# Design review: a nanobody against Saprospira RsfS

The target, ribosomal silencing factor RsfS from Saprospira: MNKQELSQKEEKMPQLQDLLAVAVEAMQDRKAVNIVSLDLSGVDEASTNIFLICHGTSSTHINGIAKNIEKALWEQLGERPNHTEGKQGGHWRLLDYFTLVIHVFNEEKRKFYNLEGLWSDADRKEYPTL

The starting nanobody, 119 residues: EVQLVESGGGVVQPGGSLRLSCAASGFTFSLQPMYWYRQAAGIERELIASISSSGSANYVDSVKGRFTISRDNSENTMYLQMNSLRAEDTGLYYCATDYLSGGRLGTVWGQGTLVTVSS

Computed backbone of the complex, before any changes:
Amino acid sequence: MNKQELSQKEEKMPQLQDLLAVAVEAMQDRKAVNIVSLDLSGVDEASTNIFLICHGTSSTHINGIAKNIEKALWEQLGERPNHTEGKQGGHWRLLDYFTLVIHVFNEEKRKFYNLEGLWSDADRKEYPTL
Amino acid sequence: EVQLVESGGGVVQPGGSLRLSCAASGFTFSLQPMYWYRQAAGIERELIASISSSGSANYVDSVKGRFTISRDNSENTMYLQMNSLRAEDTGLYYCATDYLSGGRLGTVWGQGTLVTVSS
């Protein structure tokens, strides 16, 4: 591993892993469906982003998941999103934290946009739920 | 380096108890949801219990009421108290967490600790 690759790994690992841990737990706490991450760092040379994707079963559920993620990241890590979309809708929420981009879809929108198929070269991970 | 080390397995009679431990290092344990899995011979690993960073626990039906997952964030340690053990609880028990390692998203596993329930 060259010096630049090691340095980028070290800079990303502590912050990104903490963001992922807190966000995944916030999704699990609200019973988000099919929690999946896509690691895009190896697909696009300019990208170091990870997409964290799940869906909810209603607009209330989707908004509840998104609100819980924002609350948890603020309370645990002091992090606010750089950009958000879909706050007034009920079909899709986007929460952008730079190195981590979070998508909470309804199931129909998840299938339609098919980010998981579009980024099929990304390292994909499913997260457990009970 | 991220490491998980299980301990506390052993041989016990039906109806007996064991307490498993999972010592964690190399990551911010207090922020991570943690899991126990088990694997009986010839079967895929199955998730049996989860615990949130704040201690909220969930279980599969087959262990609910008999097993208790807990954590001590100050000691970076997760536990599984197993009571009323049955022969079908025999297997390797793994602690796990979801982790970004080397820029790749994966699951970190311990080596497993063997629990044998037999007369």
């Amino acid at each position: 591993m060259n010096k630049q690759e090691l340095s980028q790994k070290e800079e990303k690992m502590p912050q990104l892993q903490d963001l992922l841990a807190v966000a995944v737990e916030a999704m699990q706490d609200r019973k988000a469906v099919n929690i999946v991450s896509l690691d895009l760092s190896g697909v696009d040379e300019a990208s170091t982003n990870i997409f964290l994707i799940c869906h909810g079963t209603s607009s209330t559920h989707i908004n509840g998941i998104a609100k819980n993620i924002e609350k948890a990241l603020w309370e645990q890590l002091g992090e606010r999103p750089n950009h958000t979309e879909g706050k007034q809708g009920g079909h899709w929420r986007l929460l952008d934290y730079f190195t981590l981009v979070i998508h909470v879809f309804n199931e129909e929108k998840r299938k339609f946009y098919n980010l998981e198929g579009l980024w099929s070269d990304a390292d994909r991970k499913e997260y457990p739920t009970l | 380096e991220v490491q998980l080390v299980e301990s506390g397995g052993g041989v016990v009679q039906p109806g007996g108890s064991l307490r498993l431990s999972c010592a964690a290092s190399g990551f911010t344990f207090s922020l991570q949801p943690m899991y126990w899995y088990r694997q009986a011979a010839g079967i895929e690993r199955e998730l049996i219990a989860s615990i949130s960073s704040s201690g909220s626990a969930n279980y599969v039906d087959s262990v609910k009421g008999r097993f208790t997952i807990s954590r001590d964030n100050s000691e970076n340690t997760m536990y599984l108290q197993m009571n009323s053990l049955r022969a079908e609880d025999t297997g390797l028990y793994y602690c796990a967490t979801d982790y970004l390692s080397g820029g790749r998203l994966g699951t970190v596993w311990g080596q497993g600790t063997l629990v044998t329930v037999s007369s």

On the target, the site combines a helical face from L16 to Q28, strand residues D39 and I50, and the C-terminal stretch from K125 to L130. Binder Y35 and S53 hydrogen-bond to target Q28 and E25 respectively, while CDR3 supplies a salt bridge and two packing leucines. Numbering is sequential along each chain and follows no antibody scheme.

Every structure and binding outcome here comes from computation, and none is measured.

## Round 1: S53→F/D98→S

Placed in the starting design, these swaps shift predicted binding sharply for the worse. Binder S53 in CDR2 hydrogen-bonds to target E25 through both backbone and side chain. Binder D98 in CDR3 forms a salt bridge with target K125 and rests against Y127. Phenylalanine trades a hydroxyl for bulk, and serine removes the charge. The variant has no reliable pose, and either swap could be responsible.

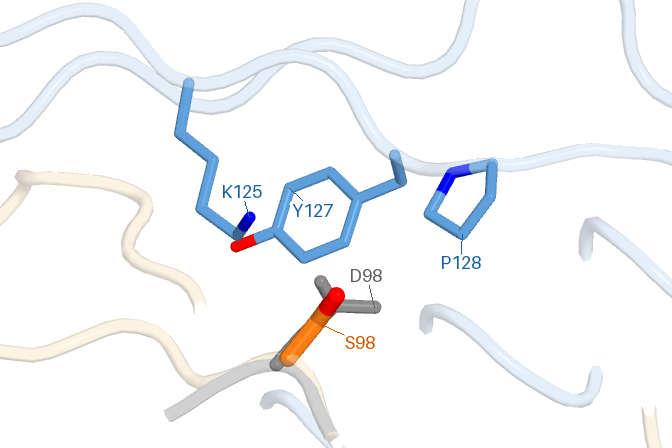
Binder D98→S overlaid on the earlier pose, with the old side chain gray, the new one orange, and target K125, Y127 and P128 blue. Here and below, any dashes link polar atoms that lie close in one sampled model; the text goes by what most predictions agree on, which may be fewer bonds.

## Round 2: Y99→N/R104→K

This CDR3 pair is predicted to enhance affinity, and the variant becomes the current lead. Binder Y99 lies against target Q17, whereas N99 only grazes target K125. Binder R104 brushes target D39 and D123, while K104 has no lasting partner.

Nearby, binder L100 moves from target L16 and I50 to L20, A21 and Y127, and binder Q32 leaves target A21. A better seat for the leucine may explain the gain, but neither swap can be credited alone.

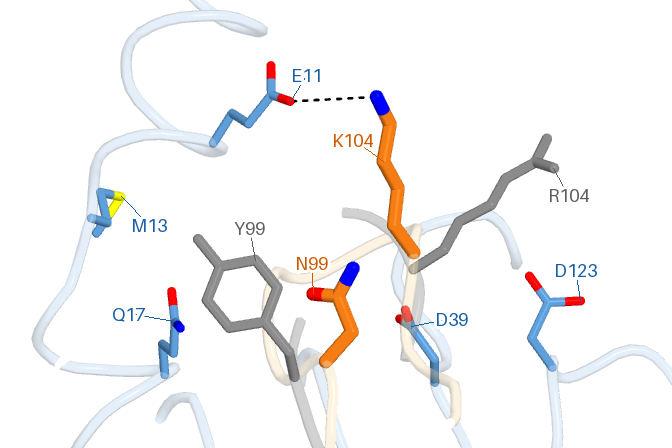
Binder Y99→N/R104→K with target E11, M13, Q17, D39 and D123.

## Round 3: N58→S/K104→R

In this variant, modelled recognition of the target is poorer than in the current lead. Binder N58 in CDR2 hydrogen-bonds to target K31 and touches L130; the shorter serine keeps only the L130 contact. The restored R104 forms a salt bridge with target D123, and binder Q32 regains target A21. The lost hydrogen bond may outweigh these additions, though the swaps are not tested separately.

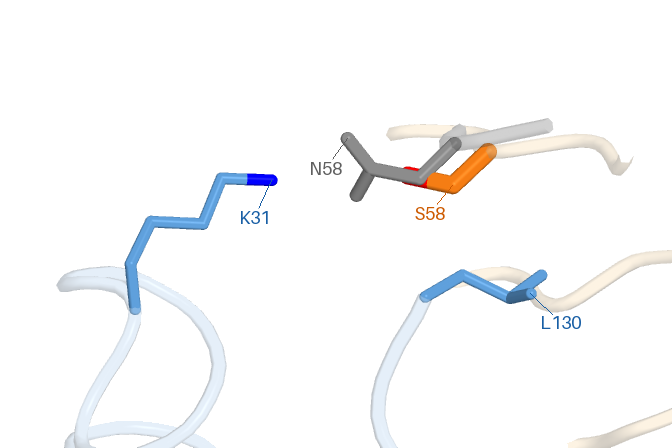
Binder N58→S with target K31 and L130.

## Round 4: Y35→H

The call for Y35→H is that predicted binding is far down. This CDR1 tyrosine hydrogen-bonds to target Q28 and sets its ring against P128. Histidine is also aromatic and polar, but probably too short to serve both partners, and the variant cannot be placed with confidence.

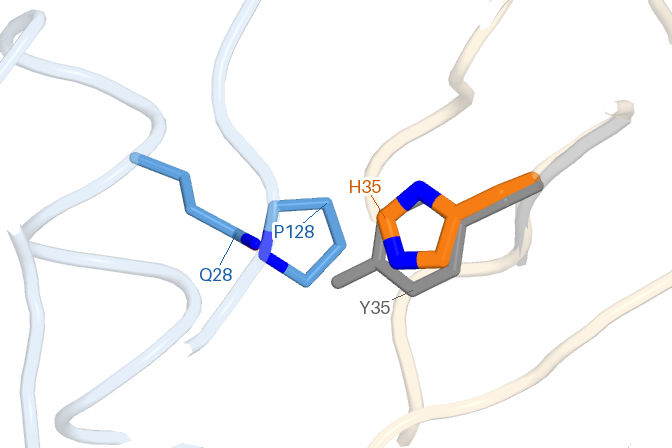
Binder Y35→H overlaid on the earlier pose, with target Q28 and P128.

## Round 5: Y35→Q/L100→V

Given these swaps, the variant is expected to fall far short of the current lead. Glutamine lacks the ring that meets target P128. Valine has less reach than binder L100, which fits among target Q17, L20, A21 and Y127. No dependable pose emerges. Since replacing Y35 alone is already damaging in round 4, the cost of valine remains unknown.

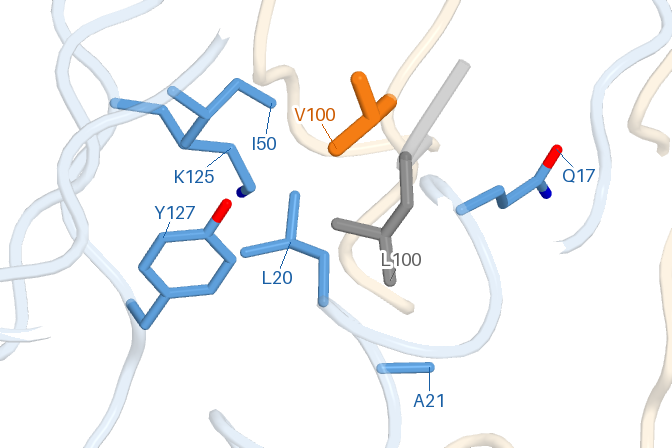
Binder L100→V overlaid on the earlier pose, with target Q17, L20, A21, I50, K125 and Y127.

## Round 6: D98→W/N99→Q

This variant is predicted to bind much more loosely than the current lead. Tryptophan puts a large neutral ring where binder D98 pairs with target K125, and the binding mode becomes uncertain. Binder N99 has only a faint contact to lose, making position 98 the likelier cause, though an unproven one.

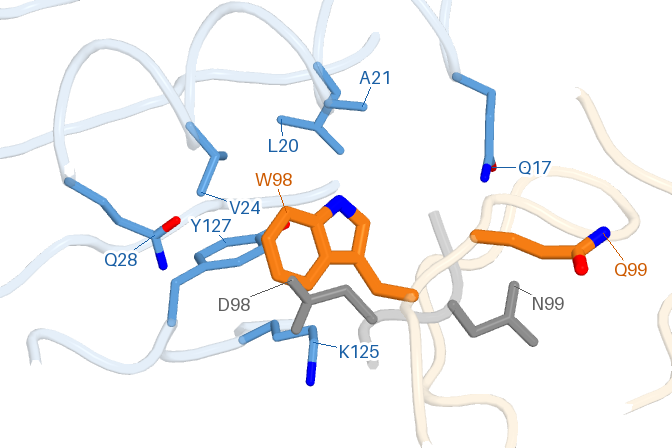
Binder D98→W/N99→Q with target residues including Q17, L20, K125 and Y127.

## Round 7: S52→A

Placed in the current lead, S52→A leaves predicted binding about where it was. Alanine sits against target E25 as serine does, and binder Q32 picks up target A21. The hydroxyl at this CDR2 position appears dispensable. The lead keeps S52.

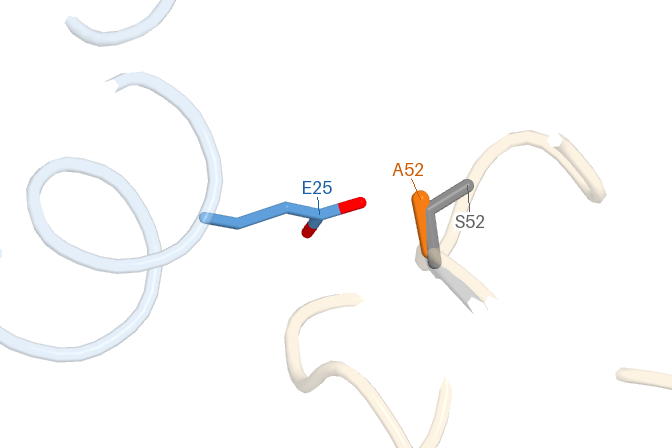
Binder S52→A with target E25.

## Round 8: L31→I

L31→I is computed to be roughly neutral for affinity. The CDR1 leucine contacts target D18, and isoleucine extends that to A21 and V22. Touching more of the helix brings no evident benefit, and the swap is not carried forward.

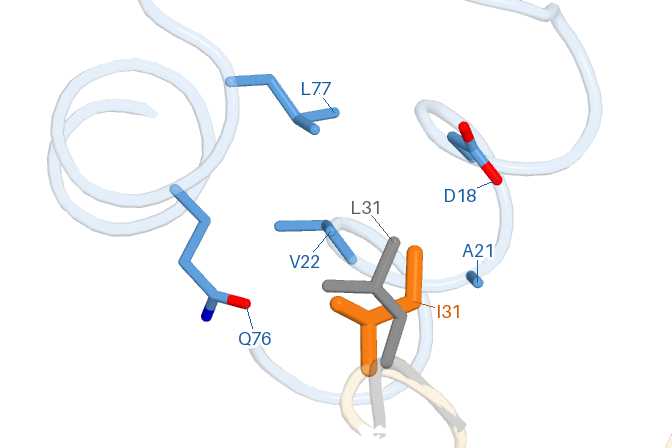
Binder L31→I with target D18, A21, V22, Q76 and L77.

## Round 9: S53→Y/D98→R

With this pair, predicted recognition is far poorer than in the current lead. Tyrosine may crowd target E25 where binder S53 hydrogen-bonds at close range. Arginine replaces the negative partner of target K125 with a like charge. Either could explain why no convincing complex forms in the model.

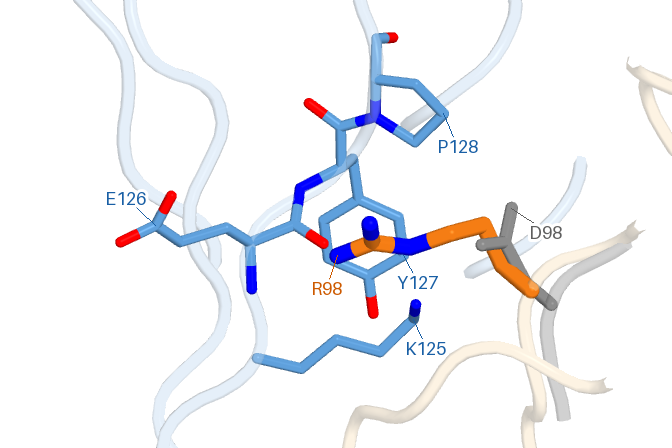
Binder D98→R overlaid on the earlier pose, with target K125, E126, Y127 and P128.

## Round 10: S101→N

For S101→N, predicted binding is essentially flat. Both small polar side chains merely skim target Q17, so this CDR3 swap changes little at the interface. The lead keeps S101.

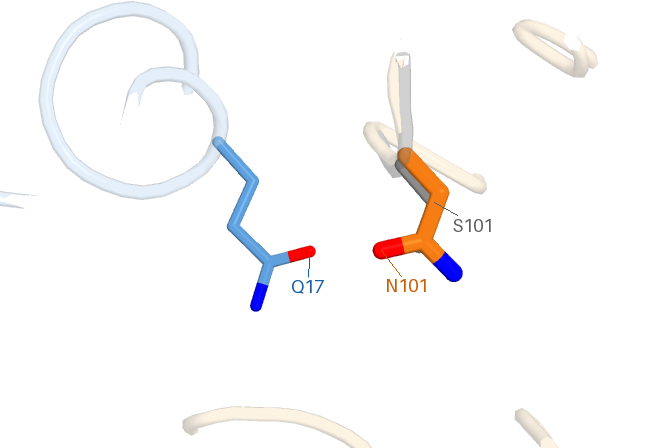
Binder S101→N with target Q17.

## Round 11: L105→Q

Given L105→Q, binding is expected to fall well below that of the current lead. This CDR3 leucine nestles against target L20, D39 and K125, while glutamine keeps only a glancing contact with K125. Binder D98 also loses its packing and salt bridge with target K125, and binder S52 leaves target E25.

New contacts, from binder S50 to target L130 and from binder S101 to target K125, do not compensate. The leucine's nonpolar packing probably helps position the whole loop.

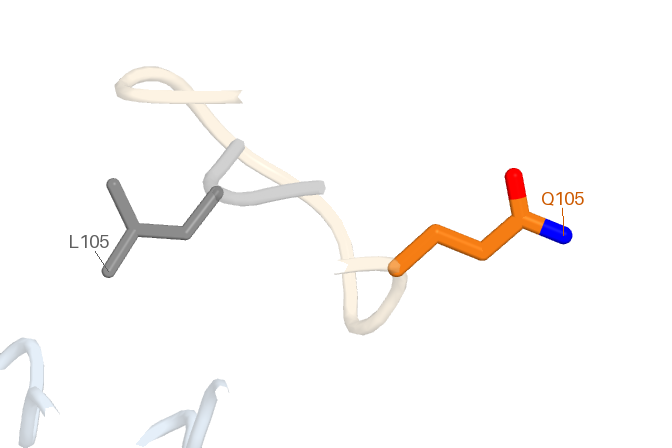
Binder L105→Q, with the old binder overlaid on the new pose.

## Round 12: G102→Y

This variant is predicted to bind more tightly and becomes the current lead. Glycine at this CDR3 position hardly reaches target D39. Tyrosine lies against target L16, D39, S41, N49 and I50, and hydrogen-bonds to N49 and the backbone of S41. Binder L105 also regains target I50. A ring with a polar tip seems well suited to this mixed hydrophobic and polar patch.

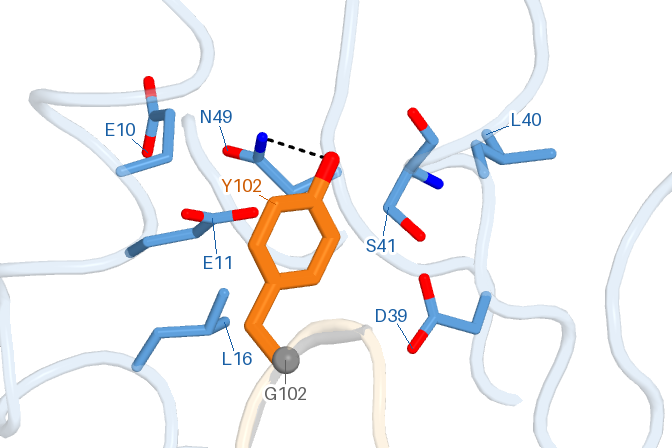
Binder G102→Y with target residues including L16, D39, S41 and N49.

## Round 13: F27→T

In the current lead, F27→T shifts predicted binding unfavorably. The CDR1 phenylalanine has only marginal contact with target Q17, and threonine makes no stable contact. So small a difference does not explain the decline; the ring may instead support the shape of CDR1.

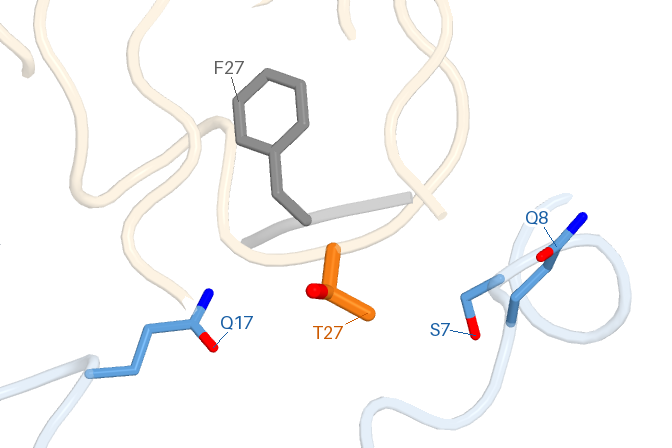
Binder F27→T with target S7, Q8 and Q17.

## Round 14: S52→L/Y102→G

These swaps are predicted to reduce affinity greatly. Glycine gives up the tyrosine's contacts around target S41 and N49, and no trustworthy pose remains. Yet the round 2 lead docks with G102 and differs from this variant only at position 52. That implicates leucine, which is probably too bulky beside target E25, where serine and alanine both fit.

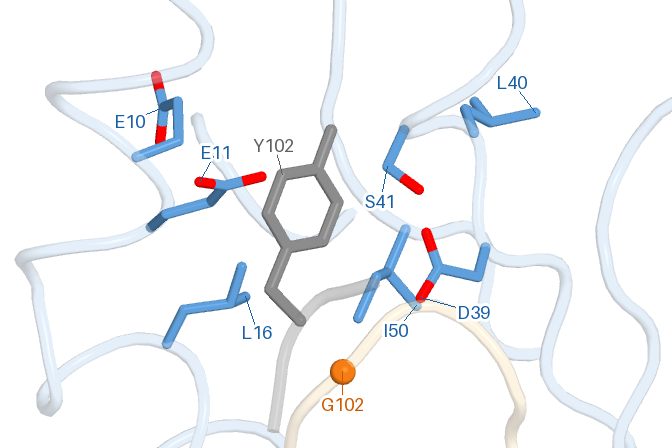
Binder Y102→G overlaid on the earlier pose, with target residues including L16, D39, S41 and I50.

## Round 15: Y35→F

In the Y35→F variant, modelled recognition is much poorer than in the current lead. Phenylalanine retains a ring that could meet target P128 but lacks the hydroxyl that bonds to Q28, and the pose is unresolved. Together with the histidine and glutamine variants, this suggests that the position needs a hydrogen-bonding group at tyrosine's full reach.

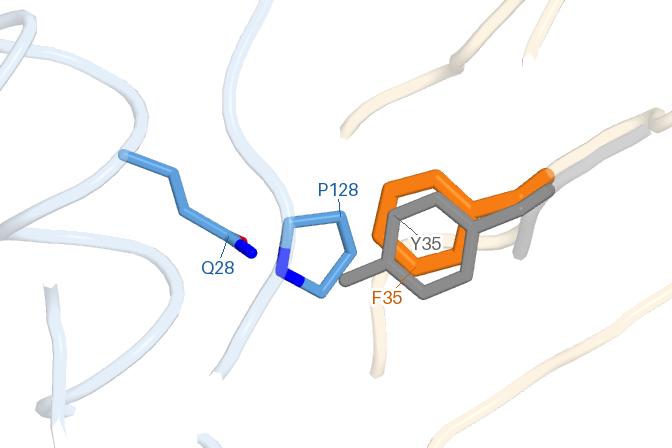
Binder Y35→F with target Q28 and P128.

## Round 16: L105→Y/G106→Y

The call for this CDR3 pair is a steep drop in predicted binding. Binder L105 fits among target L20, D39, I50 and K125, while binder G106 makes a backbone hydrogen bond to target K125. Two large rings may overfill the space or distort the loop. The variant has no reliable placement, and the two effects cannot be separated.

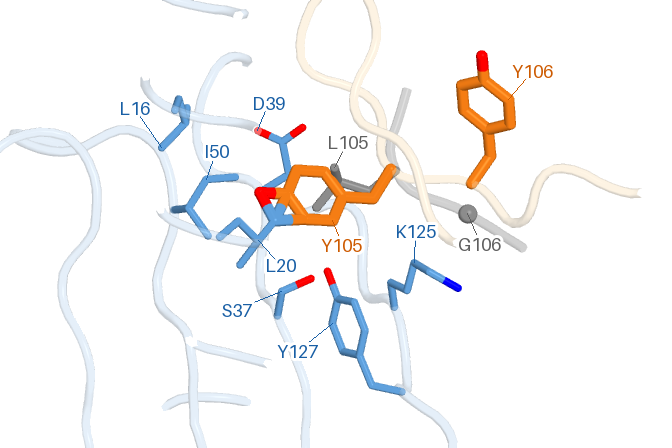
Binder L105→Y/G106→Y with target residues including L20, D39, I50 and K125.

## The resulting design

The best design overall is the round 12 lead, carrying Y99→N/G102→Y/R104→K. It is predicted to bind far better than the start, with a confidently modelled interface.

Its sequence: EVQLVESGGGVVQPGGSLRLSCAASGFTFSLQPMYWYRQAAGIERELIASISSSGSANYVDSVKGRFTISRDNSENTMYLQMNSLRAEDTGLYYCATDNLSYGKLGTVWGQGTLVTVSS

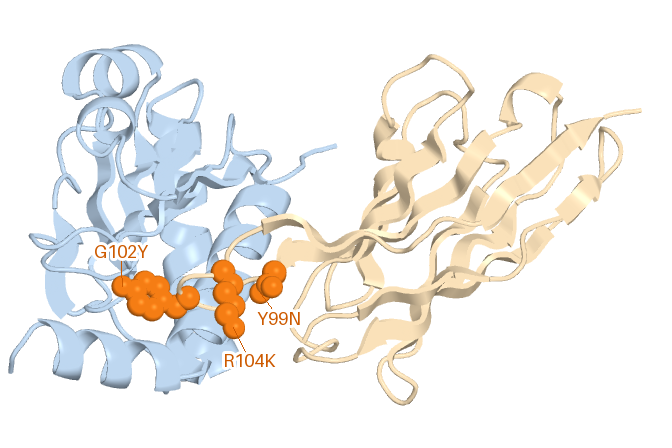
The final complex, with the target pale blue, the binder pale orange, and the side chains from Y99→N/G102→Y/R104→K as orange spheres.

## What this target wants

Along the target helix, the predictions favor tyrosine at binder position 35 to reach target Q28, and a small residue at binder 52 beside target E25. They also support keeping binder S53 for its hydrogen bonds to target E25, and binder D98 for its salt bridge to target K125, although those two are only changed in paired swaps.

In CDR3, they favor tyrosine at 102 for the patch around target S41 and N49, and leucine at 105 against target L20 and I50. Binder F27 is worth retaining, as are N58, L100 and G106 on less direct evidence. Binder positions 31 and 101 tolerate the conservative swaps tried.

The predictions argue against removing the hydroxyl of binder Y35, adding bulk at 52, or making 105 polar. Large rings at binder 53, 105 and 106, and loss of the negative charge at 98, also look risky.